Designing a nanobody against ribosome-binding factor A

A phenylalanine in a surface loop marks this site on ribosome-binding factor A from unclassified Candidatus Omnitrophota. All structures and outcomes here are computational predictions, not assay results.

Target: MSRLERVAQQLKREISKILLSEVQDPRIGFLTVTNVKVSPDLRVAKVYYTILGDEKLRESTQEGLESATRYIRRLVAHRMKIKFIPEIRFYFDSELTRRLKVDKILDELRDETMEFDKEEDSSEQ

Starting nanobody: QVQLVESGGGLVQAGGSLRLSCAASGALTSLAVVTWFRQAPGKEREFVAAVLTNKPVTTYLPSVKGRFTISRDNAKNTVYLQMSSLKPEDTAVYYCGGQVLFLGLKPENYDYWGQGTQVTVSS

Modelled complex:
Amino acid sequence: MSRLERVAQQLKREISKILLSEVQDPRIGFLTVTNVKVSPDLRVAKVYYTILGDEKLRESTQEGLESATRYIRRLVAHRMKIKFIPEIRFYFDSELTRRLKVDKILDELRDETMEFDKEEDSSEQ
Amino acid sequence: QVQLVESGGGLVQAGGSLRLSCAASGALTSLAVVTWFRQAPGKEREFVAAVLTNKPVTTYLPSVKGRFTISRDNAKNTVYLQMSSLKPEDTAVYYCGGQVLFLGLKPENYDYWGQGTQVTVSS
Repeated sequence: MSRLERVAQQLKREISKILLSEVQDPRIGFLTVTNVKVSPDLRVAKVYYTILGDEKLRESTQEGLESATRYIRRLVAHRMKIKFIPEIRFYFDSELTRRLKVDKILDELRDETMEFDKEEDSSEQ
Repeated sequence: QVQLVESGGGLVQAGGSLRLSCAASGALTSLAVVTWFRQAPGKEREFVAAVLTNKPVTTYLPSVKGRFTISRDNAKNTVYLQMSSLKPEDTAVYYCGGQVLFLGLKPENYDYWGQGTQVTVSS
């Protein structure tokens, strides 16, 4: 596993925990982090997510995530021991394309581990 | 590692009220989501209501919205389902489920389940 992949996996885990336990903004509701991609220079982490809800809730969630970004980055810095803490940017996973992939992940969690995430990481590098 | 125990079920007349409790053996905040499901005889387990453990964000089955209220008390490590305007079709075993990380509201997403509590609404 490459250094970028290790950092991305750790960021996905830590950001998911922070969003669920440390961020009080009610605009951030039922949210799943689907993927994290880190730039080769480790300066930017793109965090992809889906939500349970409609388009209005999507817009509200994005606003909540953007207002919490500095706080989340600070918590990530405290919990991870890397030289550079990437800038964190949140992107809603495209409903048409990503919804199909998320549905497959949900169906596959009963029998298999995270093959969809691994395949997605490969296809987007 | 977390045990969930439901209580508060019973027999009630239509139009009545009940409050169900789901007590967690550890810190409620070790779970991201706590959810009530119900299962009537011969039917699949049905989502009823969910709450996030660290903020007052909830979602409900449309047929119970406005009649049921899910809430939490983190000091008591307990989630409640206040049911009012009960109908015979609300008769079911009610289950409390918990997820460590939120993956969705399907029963297979849940890491922990209670034993269930029977709610019977007479006409």

Numbering is sequential along each chain, with no antibody scheme. At the start, the binder's V33, A50, L52, V57, T59 and F102 surround that phenylalanine, target F30. Each mutant is built from and compared with the reference, the best design so far. Substituted residues always belong to the binder.

1. What does L52->I + V57->L + T59->R do to predicted affinity? It reduces it sharply, and no reliable binding pose emerges. All three original CDR2 side chains lie against target F30, with binder L52 also reaching G29 and V57 reaching P26. New branching, extra bulk and a charge may together spoil the fit around the ring.

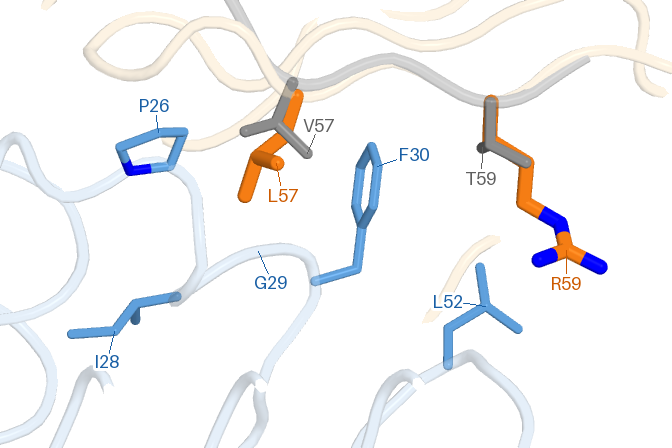
T59->R and V57->L on the earlier pose near target P26, G29 and F30, with old side chains gray, new ones orange and target residues blue. Dashes in these pictures mark polar contacts in a single prediction; some don't hold up in repeat predictions, and the text doesn't count them.

2. Does predicted binding rise after L52->F + K55->S + K106->N? No, it falls steeply, leaving the pose uncertain. Binder K55 hydrogen-bonds to the backbone of target V23 and I28 and leans on Q24. Serine is probably too short to do this, and phenylalanine at 52 may crowd the same loop. K106 has no steady contact to lose.

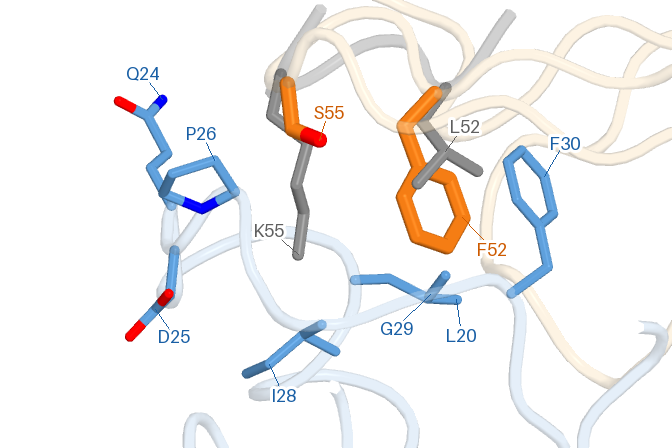
K55->S and L52->F beside target Q24, I28, G29 and F30.

3. How does L52->V + N54->D + N109->T affect the computed favourability of binding? It goes far down, with no dependable pose. Binder N54 hydrogen-bonds to the backbone of target L20 and V23. Aspartate has no side-chain hydrogen to offer backbone carbonyls, and valine shortens the reach toward F30, so either could be responsible. N109 has no regular partner.

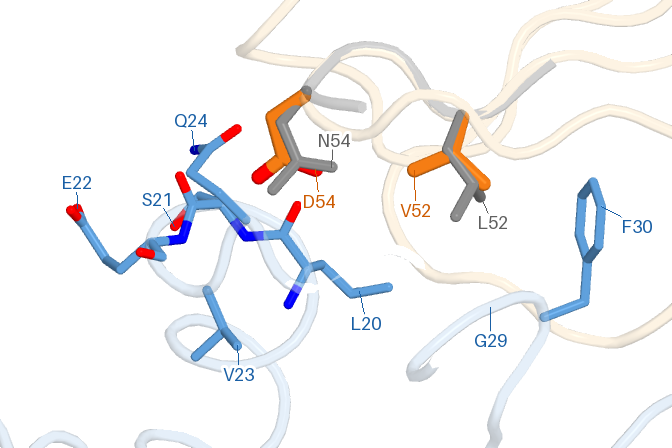
L52->V and N54->D on the earlier pose near target L20, V23 and F30.

4. Where does L52->K + L101->G + E108->R stand in predicted binding? Far behind the reference, and it cannot be placed with confidence. Lysine brings a charge to the nonpolar contact with target G29 and F30, a plausible cost. In CDR3, L101 only grazes target L20 and E108 makes no steady contact, though glycine could loosen that loop.

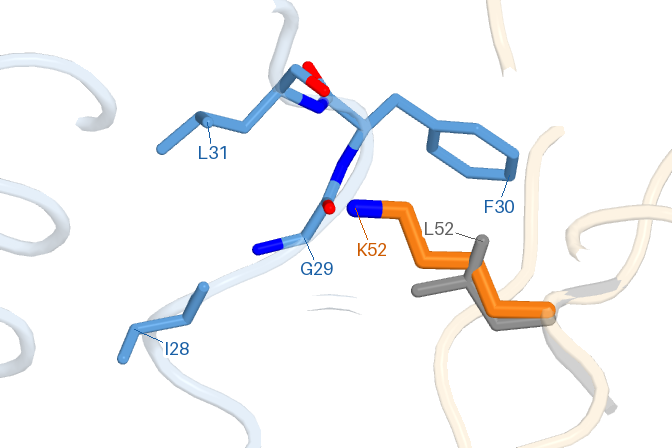
L52->K on the earlier pose beside target G29, F30 and L31.

5. Is L52->S + V100->I + L103->N predicted to help or hurt? It hurts badly, and the pose is unresolved. Serine removes most of the greasy surface that binder L52 presents to target G29 and F30. V100 and L103 merely brush target L20 and T32, respectively, making position 52 the likeliest cause.

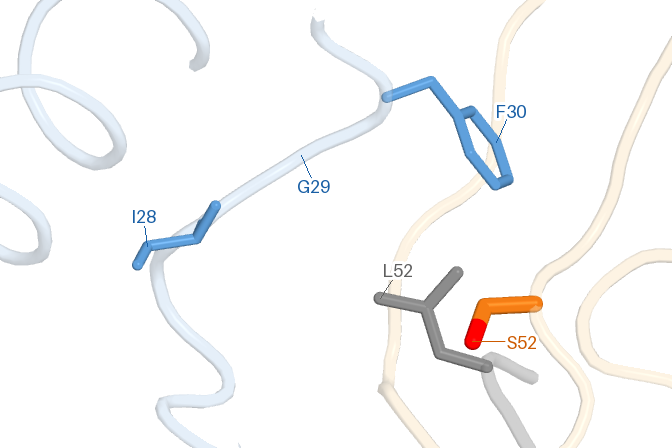
L52->S beside target I28, G29 and F30.

6. What does A32->M + L103->I + E108->Y do to modelled affinity? It reduces it greatly, with no trustworthy pose. Binder A32, in CDR1, rests directly on target L20, where a long methionine may not fit. The other two positions have little or no contact to lose.

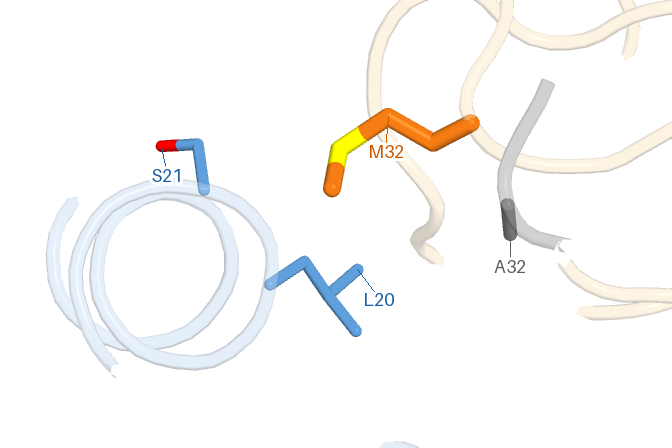
A32->M beside target L20 and S21.

7. Does predicted binding rise after L103->N? Yes, it rises, and this mutant becomes the reference. Leucine and asparagine both just skim target T32, so the contacts do not explain the gain. A polar side chain may simply suit this edge of the interface. The result also suggests that N103 was not the problem in mutant 5.

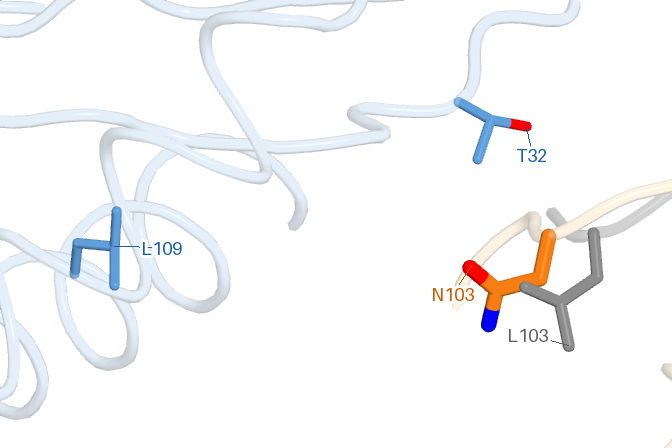
L103->N near target T32 and L109.

8. How does V51->F + T59->H + G104->S affect the computed favourability of binding? It goes down a long way, and the pose is in doubt. Binder T59 sits against target F30, while V51 and G104 lightly touch F30 and T32, respectively. Two new rings may crowd CDR2, and losing glycine may restrict the shape of CDR3.

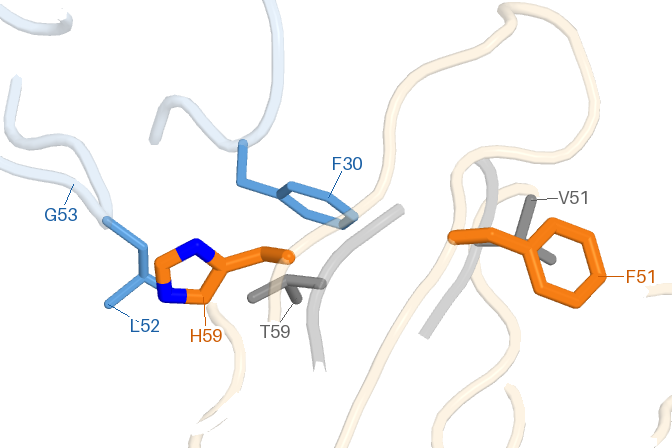
T59->H and V51->F near target F30, L52 and G53.

9. Where does N54->K stand in predicted binding? Behind the reference. The asparagine's hydrogen bond to the backbone of target L20 gives way to lysine lying against S21, and the pose shifts. Binder K55 gains a hydrogen bond to the backbone of target L19, and V57 reaches G29, but these apparently do not make up for the change.

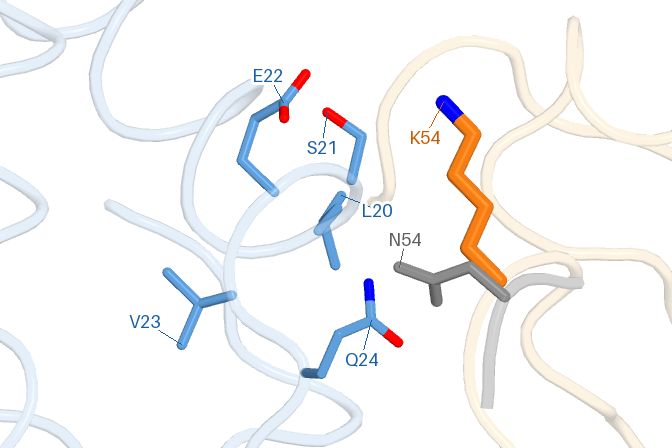
N54->K beside target L20, S21 and V23.

10. Is A50->V + V57->E + T58->I predicted to help or hurt? It hurts severely, and no convincing pose remains. Binder A50 and V57 both meet target F30, with T58 at the fringe. A larger side chain at 50 could crowd the ring, and a carboxylate at 57 is a poor match for an aromatic face.

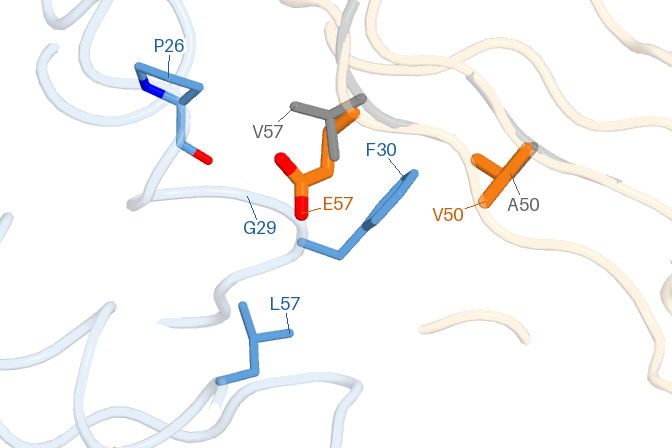
V57->E and A50->V on the earlier pose near target P26, G29 and F30.

11. What does N54->R + N103->I + L105->F do to predicted affinity? It reduces it heavily, leaving no reliable placement. The mutant replaces the asparagine bonded to the backbone of target L20, makes position 103 greasy again, and enlarges the leucine that meets target L52. Any of these could contribute.

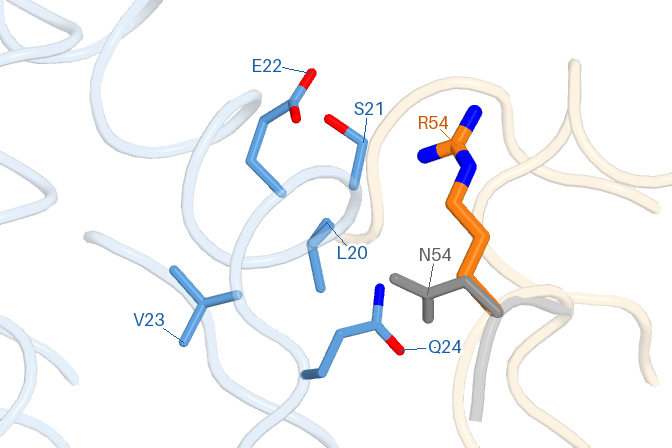
N54->R on the earlier pose beside target L20, S21 and E22.

12. Does modelled binding rise after L52->H + V57->F + L101->T? No, it drops sharply, and the pose is undetermined. Rings replace two aliphatic side chains against target F30, where room may be limited. Threonine also shortens binder L101, which in this reference lies along target K17.

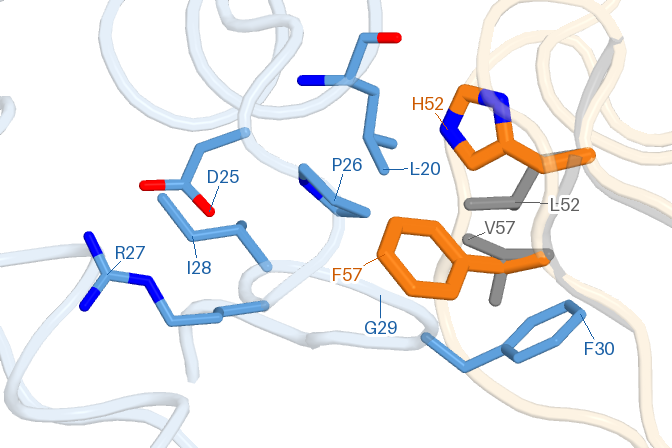
V57->F and L52->H on the earlier pose near target P26, G29 and F30.

13. How does V100->D affect the computed favourability of binding? It is about unchanged, and the reference stays. Valine has no steady contact here, and aspartate only grazes target L20. The pose shifts, parting binder V33 from target F30 and binder F102 from target L20, which suggests that those two contacts are dispensable.

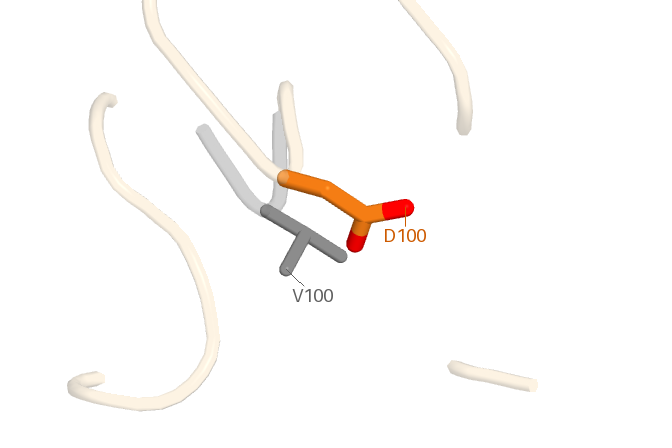
V100->D, with no target residue close enough to be drawn.

14. Where does V33->F + N54->F + F102->L stand in predicted binding? Far behind the reference, without a credible pose. Binder F102 spans target L20, F30, L31 and L52, a nonpolar patch that leucine probably covers less well. Phenylalanine at 54 also cannot make the side-chain hydrogen bond to target L20, and at 33 it may crowd F30.

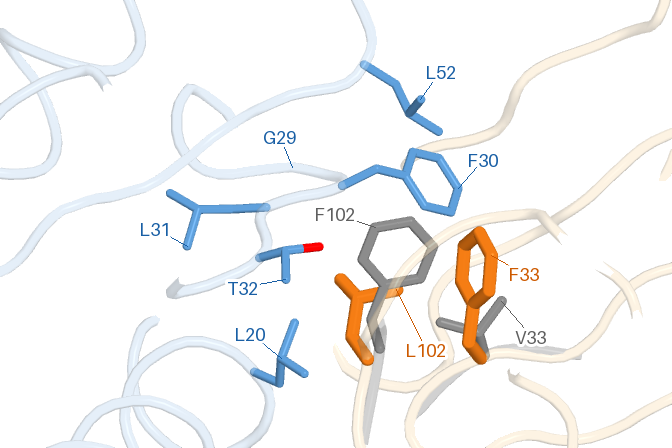
F102->L and V33->F on the earlier pose near target L20, F30, L31 and L52.

15. Is A32->G + N54->K + V57->S predicted to help or hurt? It helps greatly, and all three substitutions enter the reference. Glycine retains only a light touch on target L20, K54 trades the L20 hydrogen bond for contact with S21, and serine still meets F30. Binder K55 gains a hydrogen bond to the backbone of target L19, and the backbone of F102 gains one to T32. The V33 contact with target F30 and the F102 contact with L20 are lost. Because N54->K alone is unfavourable, smaller neighbours may let the binder settle around the lysine, but neither is tested separately.

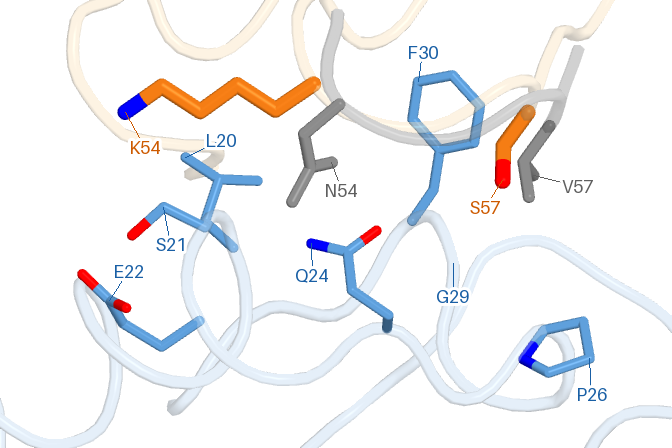
N54->K and V57->S near target S21, G29 and F30.

16. What does L52->V + T58->S + L105->Y do to predicted affinity? It reduces it drastically, and the pose becomes unreliable. Valine offers less reach toward target G29 and F30, while tyrosine puts a larger, more polar group against target L52. T58 has only marginal contact with F30, so the two lost leucines are the stronger suspects.

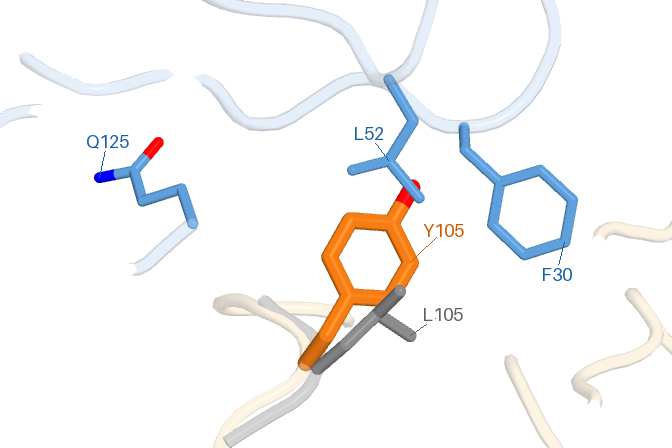
L105->Y on the earlier pose near target F30, L52 and Q125.

17. Does predicted binding rise after G32->Y + L52->M + K106->R? No, it falls a long way, with no settled pose. Tyrosine adds a large ring where glycine skims target L20, and methionine reshapes the contact with G29 and F30. Arginine keeps the charge of K106, which here touches target E124, and seems the mildest change.

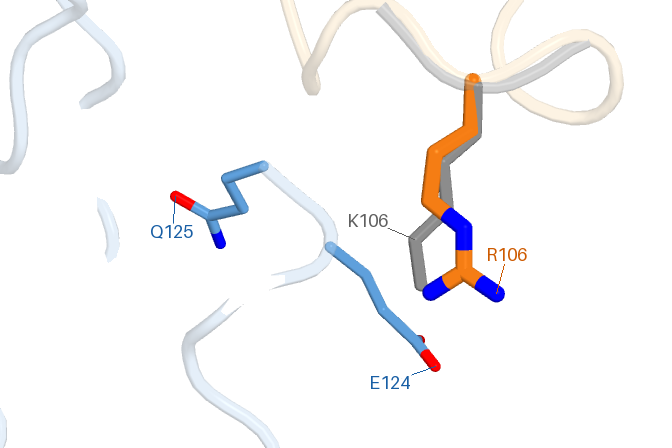
K106->R on the earlier pose near target E124 and Q125.

18. How does T29->S + S57->V + K106->A affect the computed favourability of binding? It goes up, and this mutant becomes the reference. Restored V57 meets target G29 as well as F30, and binder K54 gains a hydrogen bond to S21. A106 gives up the contact with target E124, and position 29 has no steady contact before or after. Fuller nonpolar cover of the loop is a plausible reason, though the three substitutions are not separated.

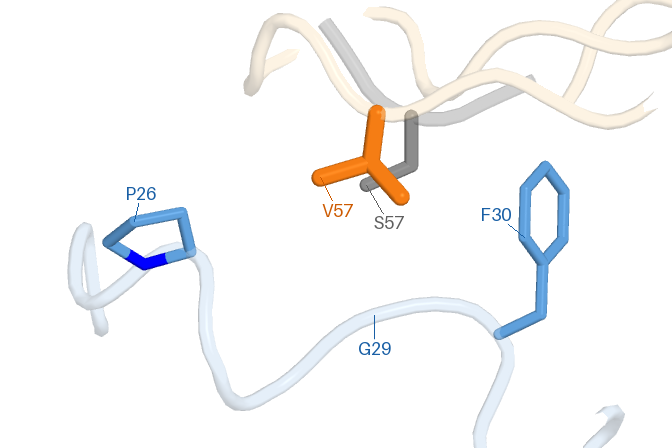
S57->V beside target P26, G29 and F30.

Mutant 18 is the best design overall, with a confidently modelled interface and predicted binding far better than the start. It carries T29->S + A32->G + N54->K + L103->N + K106->A.

Final nanobody: QVQLVESGGGLVQAGGSLRLSCAASGALSSLGVVTWFRQAPGKEREFVAAVLTKKPVTTYLPSVKGRFTISRDNAKNTVYLQMSSLKPEDTAVYYCGGQVLFNGLAPENYDYWGQGTQVTVSS

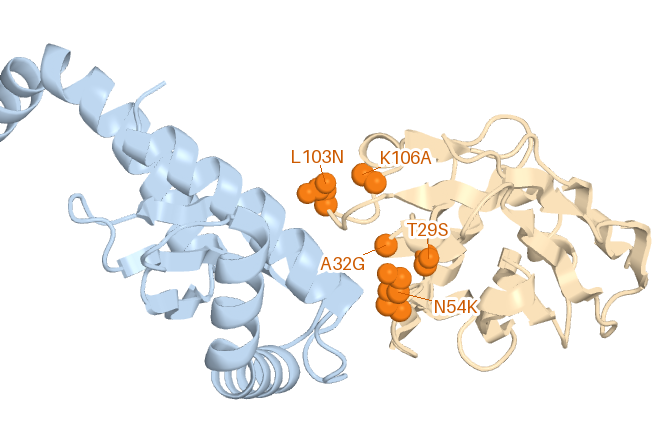
The whole final complex, with the target pale blue, the binder pale orange and side chains that differ from the start as orange spheres.

The predictions favour a close, largely nonpolar cradle for target F30, made of binder A50, L52, V57, T59 and F102. Leucine at 52 looks worth keeping: every mutant replacing it fares far worse, although each has other substitutions too. In CDR3, aromatic F102 also covers target L31 and L52 and hydrogen-bonds through its backbone to T32. Binder L105 adds cover on target L52, and L101 lies along target S16 and K17.

Beside this core, the predictions favour hydrogen-bond donors: K55 for the backbone of target L19, V23 and I28, and K54 for S21, with lysine at 54 succeeding only alongside glycine at 32. They also favour asparagine over leucine at 103. Bulk at 32, and extra rings or charges against target F30, appear best avoided, though that evidence comes from combined substitutions.